# Shaping a minibinder against a KTSC domain-containing protein

Our target is a KTSC domain-containing protein from Eubacterium, or possibly just one domain of that protein.

Here is its sequence: MVDICVVKRMLSEKYKIYNDKTKLCITQNIEVEFLENEITIMCWDFEYVYYSFDYRSEKEMFESINSFIETLIDRPVKIKEYYYKNKLYKRTLNQQDDKGVWKKIGSSKRFSIIFKRKNIKMVEKIFKNKKEERYECYIEGKR

The site we are looking at is made largely of strands, with neighbouring loops and a little helix, and it mixes aromatic side chains with charged ones.

We start from this 63-residue minibinder: MSKRRRIRLDLATIRRILRRRFGPSVNFDEVEVQIQERALPGGRVTIYTFRVKGRRLTLRIEH

Predicted structure:
């Protein structure tokens, strides 16, 4: 049975952040929240939930979480924002691999918007270390 | 040996779940959903996170 407090202590020691709060702020874009049976990584308004019952040991859970956090720190991150009629309806979190290929690692969208593929404006935001870059392009859907 | 029942997440089922958790007056146009896929030692899982007005619901589906 994984003890969340032990995993929190392991992360605190790794990143040299010590507090009694339920959150650790790893970077300005990466926060970790600790609850009784789950740990949530919050990054660029995306949430990645890890459940204590999915792991055999605190070490296994810590390694899974920390491996992901390290990729978020070490690799370029791209946020794609999709607009239909000037309303944001979808966001994707993308991460660049060692070969320079962007891979989608997360997606968030409005629940009731389905099949909106026409007249879409896409905005990209790229985070490399401490920089943000913005690009606009239009994606024409079938009419 | 215990068996797990799979939850089919079609639109009607999701709407029922959201009404149960967020109330019958939940506005589906304001609900956002994030989908997370993870490979675990016990198999693959999909995690759905629904958010509306600062409230959230997470559903975990095993494959």
């Amino acid at each position: 049975m994984v003890d969340i407090c032990v995993v929190k202590r392991m992360l605190s020691e790794k990143y040299k952040i010590y507090n009694d709060k339920t959150k650790l702020c790893i970077t300005q874009n990466i926060e970790v929240e600790f609850l009784e049976n789950e740990i949530t990584i919050m990054c660029w308004d995306f949430e990645y939930v890890y459940y204590s019952f999915d792991y055999r040991s605190e070490k296994e859970m810590f390694e899974s979480i920390n491996s992901f956090i390290e990729t978020l720190i070490d690799r370029p991150v791209k946020i794609k924002e999709y607009y239909y009629k000037n309303k944001l309806y979808k966001r994707t979190l993308n991460q660049q691999d060692d070969k320079g290929v962007w891979k989608k690692i997360g997606s968030s969208k409005r629940f009731s918007i389905i099949f909106k593929r026409k007249n879409i404006k896409m905005v990209e935001k790229i985070f490399k270390n401490k920089k943000e870059e913005r690009y606009e392009c239009y994606i024409e859907g079938k009419r | 040996m215990s068996k797990r029942r799979r939850i089919r997440l079609d639109l009607a089922t999701i709407r029922r779940i959201l009404r149960r958790r967020f109330g019958p007056s939940v506005n589906f146009d304001e609900v956002e959903v994030q989908i997370q896929e993870r490979a675990l030692p016990g198999g693959r899982v999909t995690i759905y996170t629904f958010r509306v007005k600062g409230r959230r619901l997470t559903l975990r589906i095993e494959h």

The binder's first helix and the following loop gather around target Phe111. Binder Val31 and Val33 make backbone-to-backbone hydrogen bonds with target Phe111 and Lys109, respectively. The binder's strands continue across the target's stretch from Asp45 to Tyr55, where binder arginines meet acidic side chains.

Every structure here is computed, and every binding outcome is judged from those models, with nothing measured. All mutations are in the binder, and we compare each mutant with the best design so far, which we call the reference.

## 1. p.Ile14Leu and p.Arg38Leu

We begin with p.Ile14Leu and p.Arg38Leu, and the predicted effect is unfavorable for binding. Leucine at 14 rests against target Phe111, as isoleucine does. At 38, however, arginine hydrogen-bonds to the backbone of target Val49 and lies against target Tyr50, while leucine only grazes that valine. Binder Leu40 also loses target Tyr55. Leucine's side chain cannot donate a hydrogen bond, so position 38 is the likelier cause, though the pair is tested together.

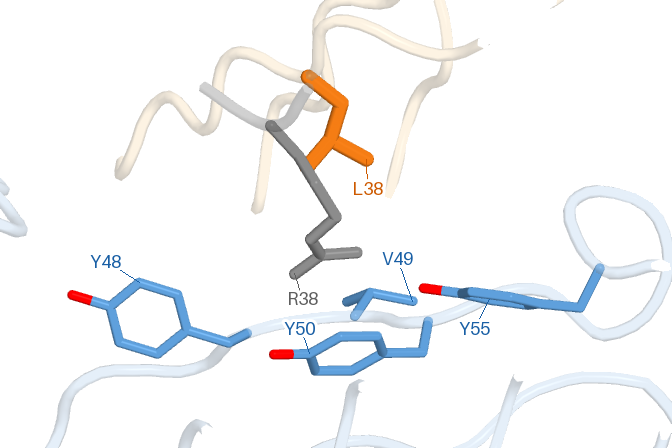
Here is p.Arg38Leu near target Tyr48, Val49, Tyr50 and Tyr55, with the old side chain gray, the new one orange and the target's residues blue. These views use one predicted model apiece and draw its polar contacts as dashes; some don't hold up in repeat predictions, and the text doesn't count them.

## 2. p.Leu40Trp, p.Arg51Tyr and p.Arg60Glu

Once p.Leu40Trp, p.Arg51Tyr and p.Arg60Glu are made, the modelled interaction with the target is undermined. Binder Leu40 touches target Asp54 and Tyr55, but tryptophan finds no lasting partner. Tyrosine at 51 gives up the salt bridges to target Asp45 and Glu47. Binder Arg60 lies on target Tyr51 and Phe53 and pairs with target Asp54, whereas glutamate puts a negative charge beside that acid. Contacts shift elsewhere too, but poorer charge matching is a plausible explanation.

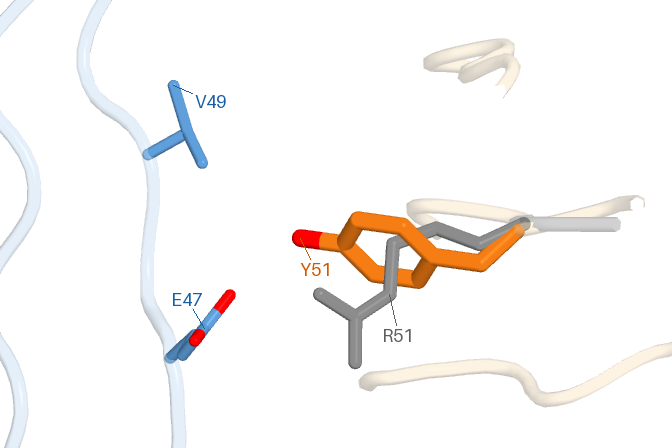
We see p.Arg51Tyr beside target Glu47 and Val49, with the old binder laid onto the new pose.

## 3. p.Asp29Gln and p.Gln36Arg

Predicted affinity after p.Asp29Gln and p.Gln36Arg stands below that of the reference. Position 29 keeps its backbone hydrogen bond to target Arg110 but loses the bond to target Ser112. Arginine at 36 still leans on target Tyr48, yet lacks glutamine's bond to the backbone of target Val49. Binder Arg38 leaves that backbone too, bonding to target Tyr55 instead. The longer side chain may upset the local hydrogen bonding, although either mutation could be responsible.

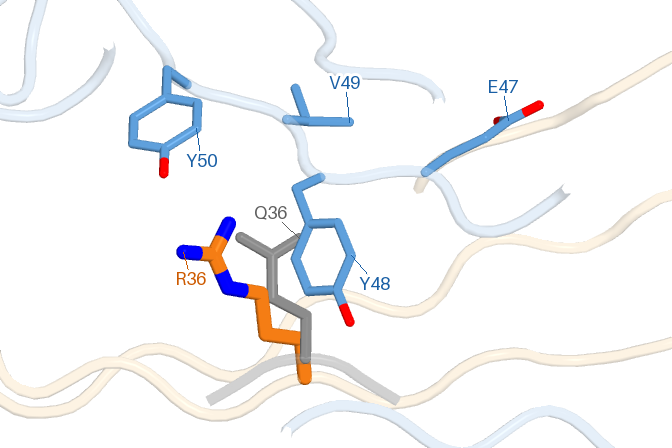
This is p.Gln36Arg alongside target Glu47, Tyr48, Val49 and Tyr50.

## 4. p.Val31Lys and p.Arg60Glu

For p.Val31Lys with p.Arg60Glu, the predicted outcome is a large loss of affinity. The mutant cannot be placed reliably on the target, so we have only the old contacts to reason from. Lysine brings a charge to where valine sits against target Phe111, and glutamate replaces the arginine that pairs with target Asp54. Both could hurt, and we cannot divide the blame.

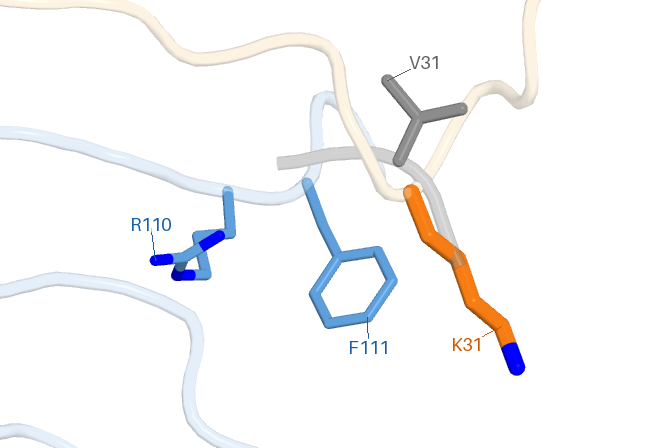
The mutation p.Val31Lys appears with target Arg110 and Phe111.

## 5. p.Glu32Trp

The computed binding call for p.Glu32Trp is a gain. Glutamate only skims the target from Ser108 to Phe111. Tryptophan settles against target Ser108, Lys109 and Arg110 and reaches Leu88, Tyr89 and Lys90 on another target strand. The backbone of binder Phe28 also gains a hydrogen bond to target Ser112.

Why would a ring suit a spot with basic residues? Lysine and arginine have long hydrocarbon stems, and a broad indole can probably cover such a surface well. We carry Trp32 forward in the new reference.

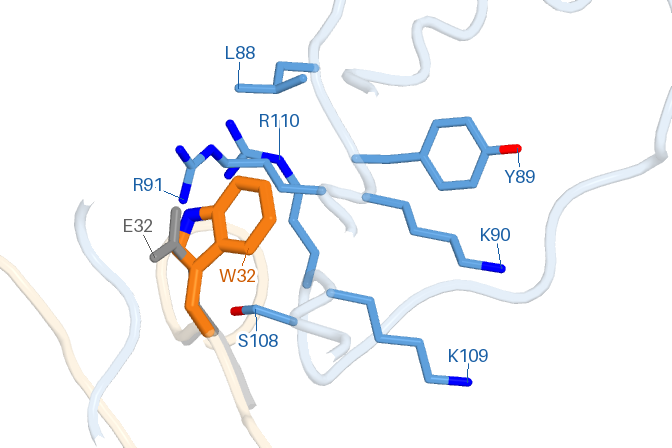
Here p.Glu32Trp is drawn with target Leu88 through Arg91 and Ser108 through Arg110.

## 6. p.Leu11Pro and p.Gly54Asp

Next come p.Leu11Pro and p.Gly54Asp, and their predicted effect is favorable for binding. Leucine at 11 rests on target Phe111, while proline hardly reaches it, and binder Leu18 and Phe50 lose touch with that ring as well. Position 54, in a loop, has no lasting target contact before or after. The contacts do not explain this gain. Both mutations join the reference.

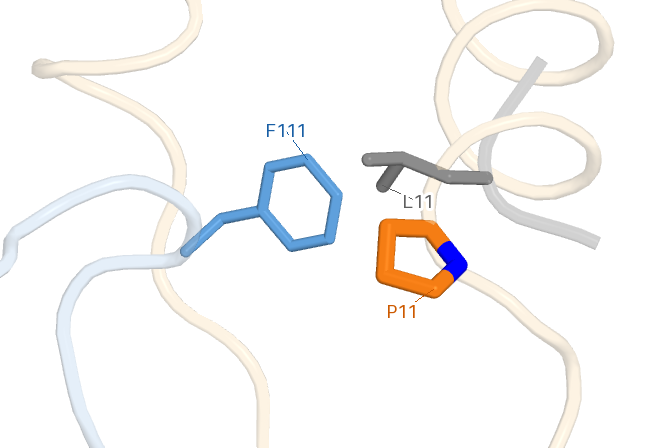
We see p.Leu11Pro next to target Phe111.

## 7. p.Arg20Glu, p.Arg44Asp and p.Thr58His

Once p.Arg20Glu, p.Arg44Asp and p.Thr58His are made, the modelled interaction is preserved much as in the reference. Positions 20 and 44 do not engage the target with either charge, which may be why the reversals are tolerated. Histidine at 58 keeps threonine's contact with target Val49 and adds target Glu47, while binder Gln36 loses its bond to the backbone of that valine. These changes may offset each other, and the reference stays.

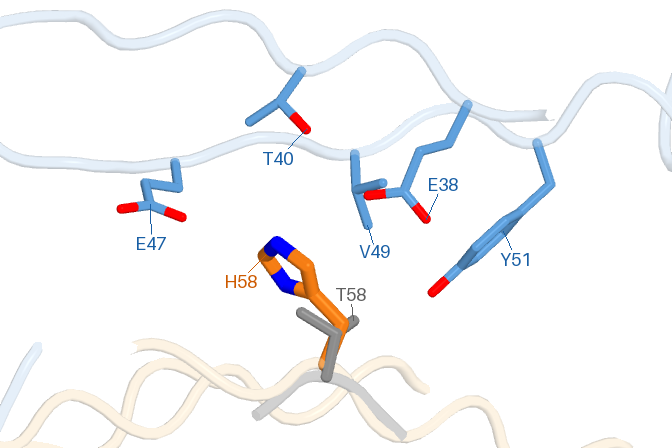
This view shows p.Thr58His with target Glu38, Thr40, Glu47, Val49 and Tyr51.

## 8. p.Phe28Leu

Expected affinity after p.Phe28Leu stands about level with that of the reference. Both side chains lie against target Phe111, suggesting that a hydrophobic group serves here without having to be aromatic. We keep phenylalanine.

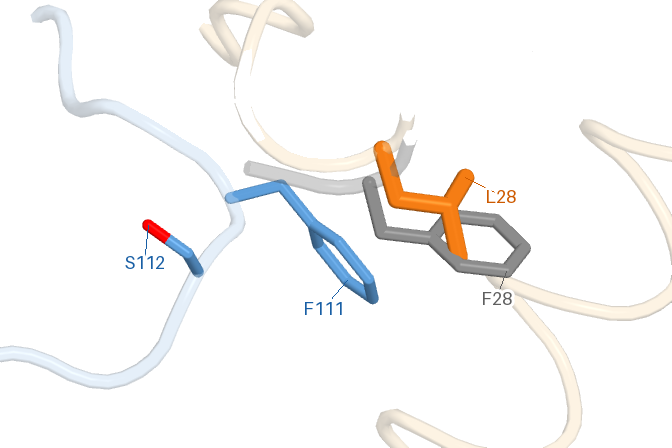
Here is p.Phe28Leu beside target Phe111 and Ser112.

## 9. p.Trp32Leu

For p.Trp32Leu, the predicted outcome is a loss of affinity. Of the target surface that tryptophan covers, leucine retains only Arg110. A hydrogen bond from binder Gln36 to the backbone of target Glu47 also goes. With glutamate and leucine both falling short, we can infer that this position rewards a side chain broad enough to span the target's strands. Trp32 stays.

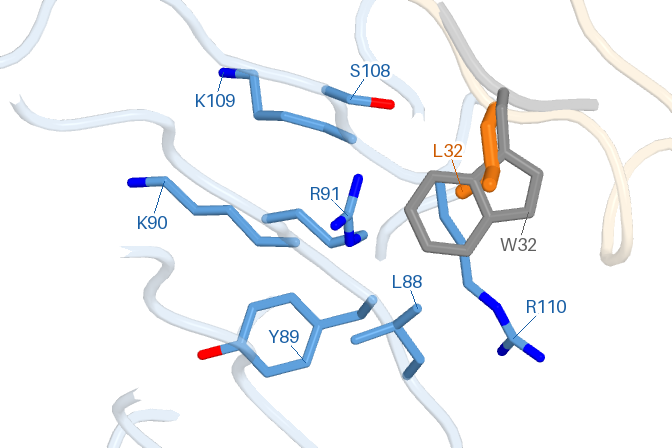
The mutation p.Trp32Leu is shown with target Leu88 through Arg91 and Ser108 through Arg110.

## 10. p.Leu18Ile and p.Thr49Ser

The computed binding call for p.Leu18Ile with p.Thr49Ser is essentially no change. Binder Leu18 no longer has a stable target contact, and isoleucine makes none either. Threonine at 49 sits against target Glu47, while the smaller serine just brushes target Glu47 and Val49. That packing seems dispensable, and we leave the reference alone.

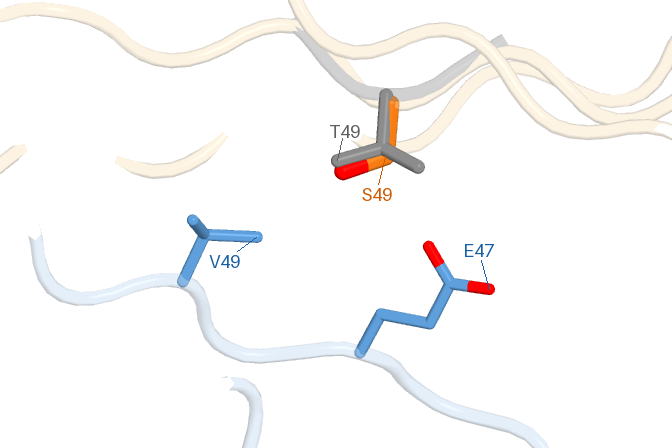
We see p.Thr49Ser near target Glu47 and Val49.

## 11. p.Thr49Ser, p.Thr58His and p.Leu59His

Now take p.Thr49Ser, p.Thr58His and p.Leu59His together: the predicted effect is favorable for binding. Serine again eases away from target Glu47, and histidine at 58 again touches both target Glu47 and Val49. Position 59 has no consistent target partner in either form. Elsewhere, binder Pro11 settles onto target Phe111, binder Gln36 loses its bond to the backbone of target Val49, and binder Ile47 leaves target Tyr51.

Notice that the first two mutations have each appeared in a neutral mutant. It is tempting to credit His59, but it is not tested alone, and the combination may matter. The contacts do not settle this. All three enter the reference.

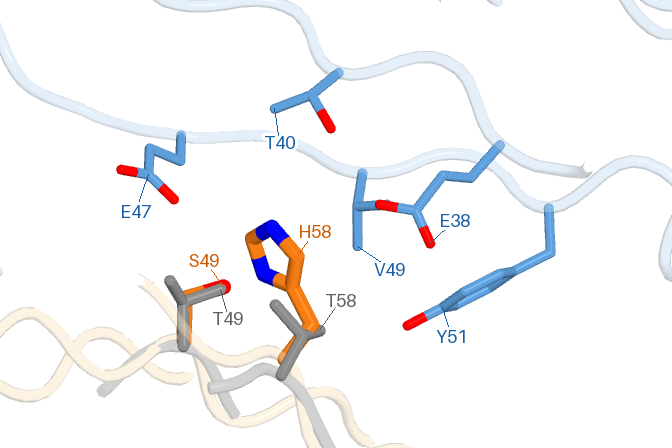
Here p.Thr58His and p.Thr49Ser appear with target Glu38, Thr40, Glu47, Val49 and Tyr51.

## 12. p.Arg15Glu

Once p.Arg15Glu is made, the predicted interaction is roughly preserved. Glutamate lies against target Phe111 just as arginine does, so the contact probably depends more on the side chain's carbon stem than on its charge. Binder Arg51 loses a hydrogen bond to the backbone of target Asp45 at no evident cost. The reference keeps Arg15.

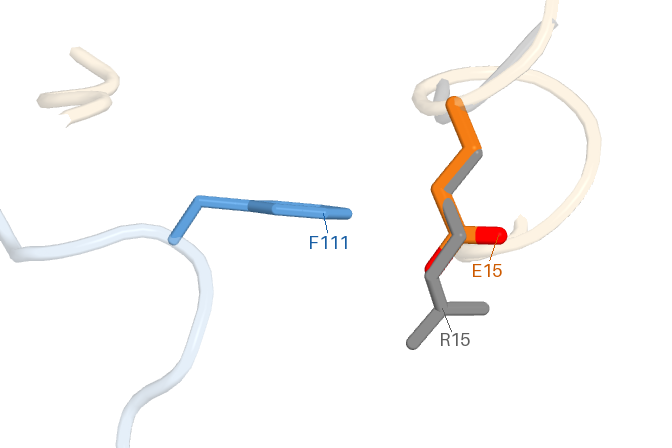
This is p.Arg15Glu beside target Phe111.

## 13. p.Phe28Leu

We meet p.Phe28Leu again, on the updated reference, and computed affinity stands about level. Leucine holds the contact with target Phe111, and its backbone bonds to target Ser112. Binder Pro11 slips off the target's ring, and binder Arg51 loses its bond to target Asp45. Leucine is thus tolerated in both backgrounds, though we do not carry it forward.

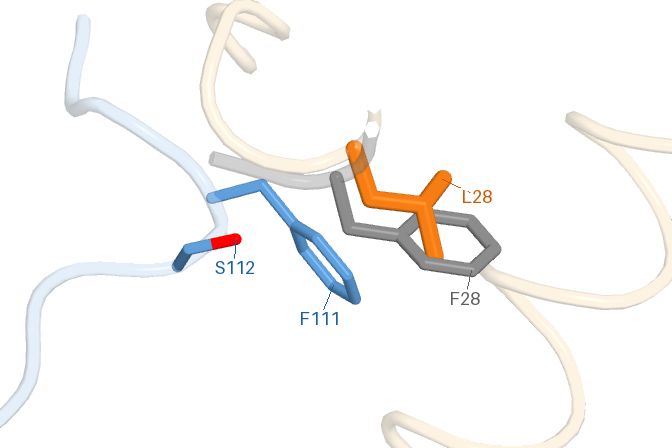
The close-up shows p.Phe28Leu with target Phe111 and Ser112.

## 14. p.Glu30Arg and p.Arg56Asp

For p.Glu30Arg with p.Arg56Asp, the predicted outcome is a large loss of affinity. Position 30 only grazes target Arg110, whichever residue it holds. Binder Arg56, though, forms a salt bridge with target Glu47, and aspartate puts a like charge there instead. That repulsion is the likelier cause, although it is not isolated. Binder Arg51 gains salt bridges to target Asp45 and Glu47, and even these do not rescue the mutant.

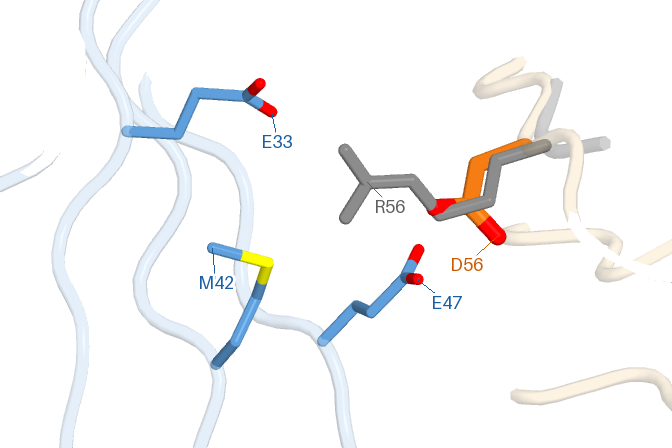
We see p.Arg56Asp with target Glu33, Met42 and Glu47.

## 15. p.Arg4Ala

The modelled binding call for p.Arg4Ala is no real change. Neither residue holds a contact with the target from this loop near the binder's N-terminus, so there is presumably little to lose. The reference is unchanged.

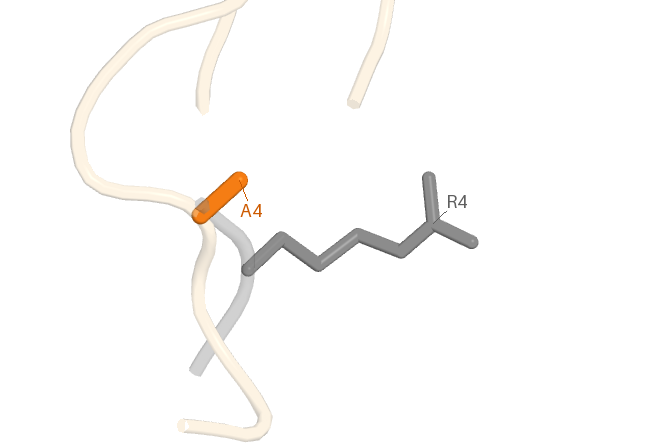
Here is p.Arg4Ala, with no target residue close enough to be drawn.

## 16. p.Ile14Met, p.Val31Trp and p.Arg38Tyr

With p.Ile14Met, p.Val31Trp and p.Arg38Tyr, the predicted effect is strongly unfavorable for binding. Methionine at 14 maintains contact with target Phe111. Tryptophan at 31 keeps the backbone bond to that residue but loses valine's packing, and binder Pro11 and Val33 come off the ring too. Tyrosine at 38 trades arginine's contacts with target Val49 and Tyr50 for a hydrogen bond to target Asp54.

Tryptophan may be too bulky for the cluster around target Phe111, but the change at 38 could also contribute. We keep none of the three.

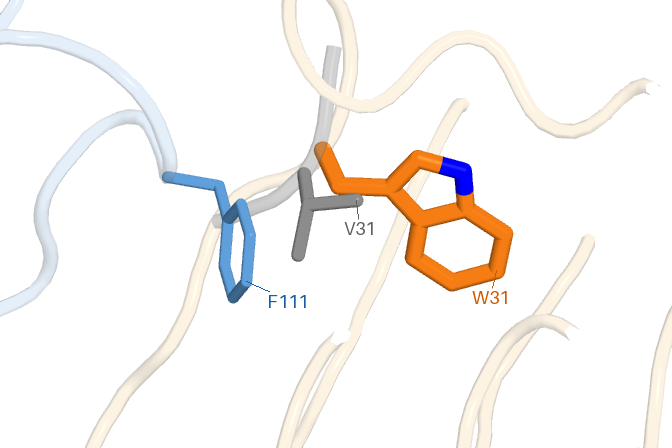
This view shows p.Val31Trp next to target Phe111.

## 17. p.Val33Ala

Predicted affinity after p.Val33Ala stands far below that of the reference. Valine pairs its backbone with target Lys109 and sets its side chain against target Phe111. With alanine, no trustworthy arrangement of the complex emerges. Alanine could make the same backbone bond, so we infer that valine's branched side chain matters, through its packing, its preference for strands, or both.

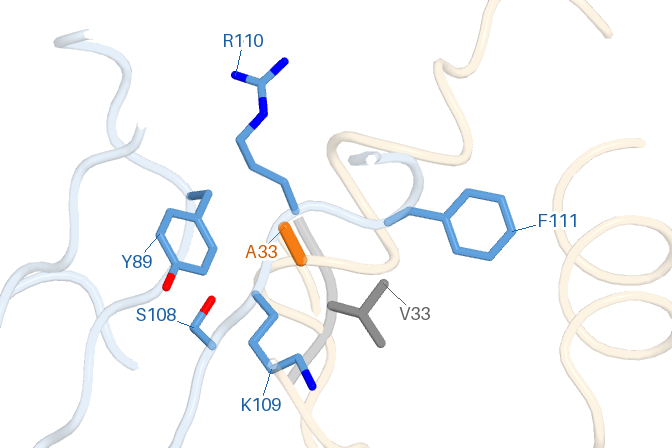
Here p.Val33Ala is laid onto the earlier design's pose, with target Tyr89 and Ser108 through Phe111.

## What this target wants from a binder

The best design overall is mutant 11, whose predicted binding is far better than that of our starting point. It carries p.Leu11Pro, p.Glu32Trp, p.Thr49Ser, p.Gly54Asp, p.Thr58His and p.Leu59His.

Its sequence is: MSKRRRIRLDPATIRRILRRRFGPSVNFDEVWVQIQERALPGGRVTIYSFRVKDRRLHHRIEH

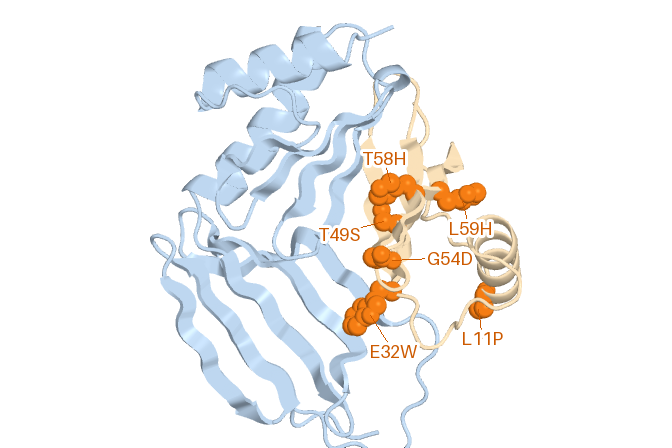
The whole final complex shows the target in pale blue and the binder in pale orange, with side chains that differ from the start as orange spheres.

The predictions favor a binder that pairs its backbone with target Lys109 and Phe111, using valines at 31 and 33 with a broad tryptophan between them. Trp32 is the only gain we can assign to a single mutation. They also favor nonpolar contact around target Phe111 from binder positions 11, 14, 15 and 28, with room for glutamate at 15 or leucine at 28.

Across the rest of the site, the favored design keeps binder Gln34 and Arg38 as hydrogen-bond donors to the target's backbone, and sets binder Gln36 against target Tyr48 and binder His58 against target Glu47 and Val49. Binder Arg56 and Arg60 answer the negative charges of target Glu47 and Asp54.

The clearest thing to avoid, in these predictions, is shrinking binder position 32 or 33. With less certainty, because the mutations come in groups, they also disfavor acids at 56 or 60, charge or bulk at 31, and giving up the arginine at 38.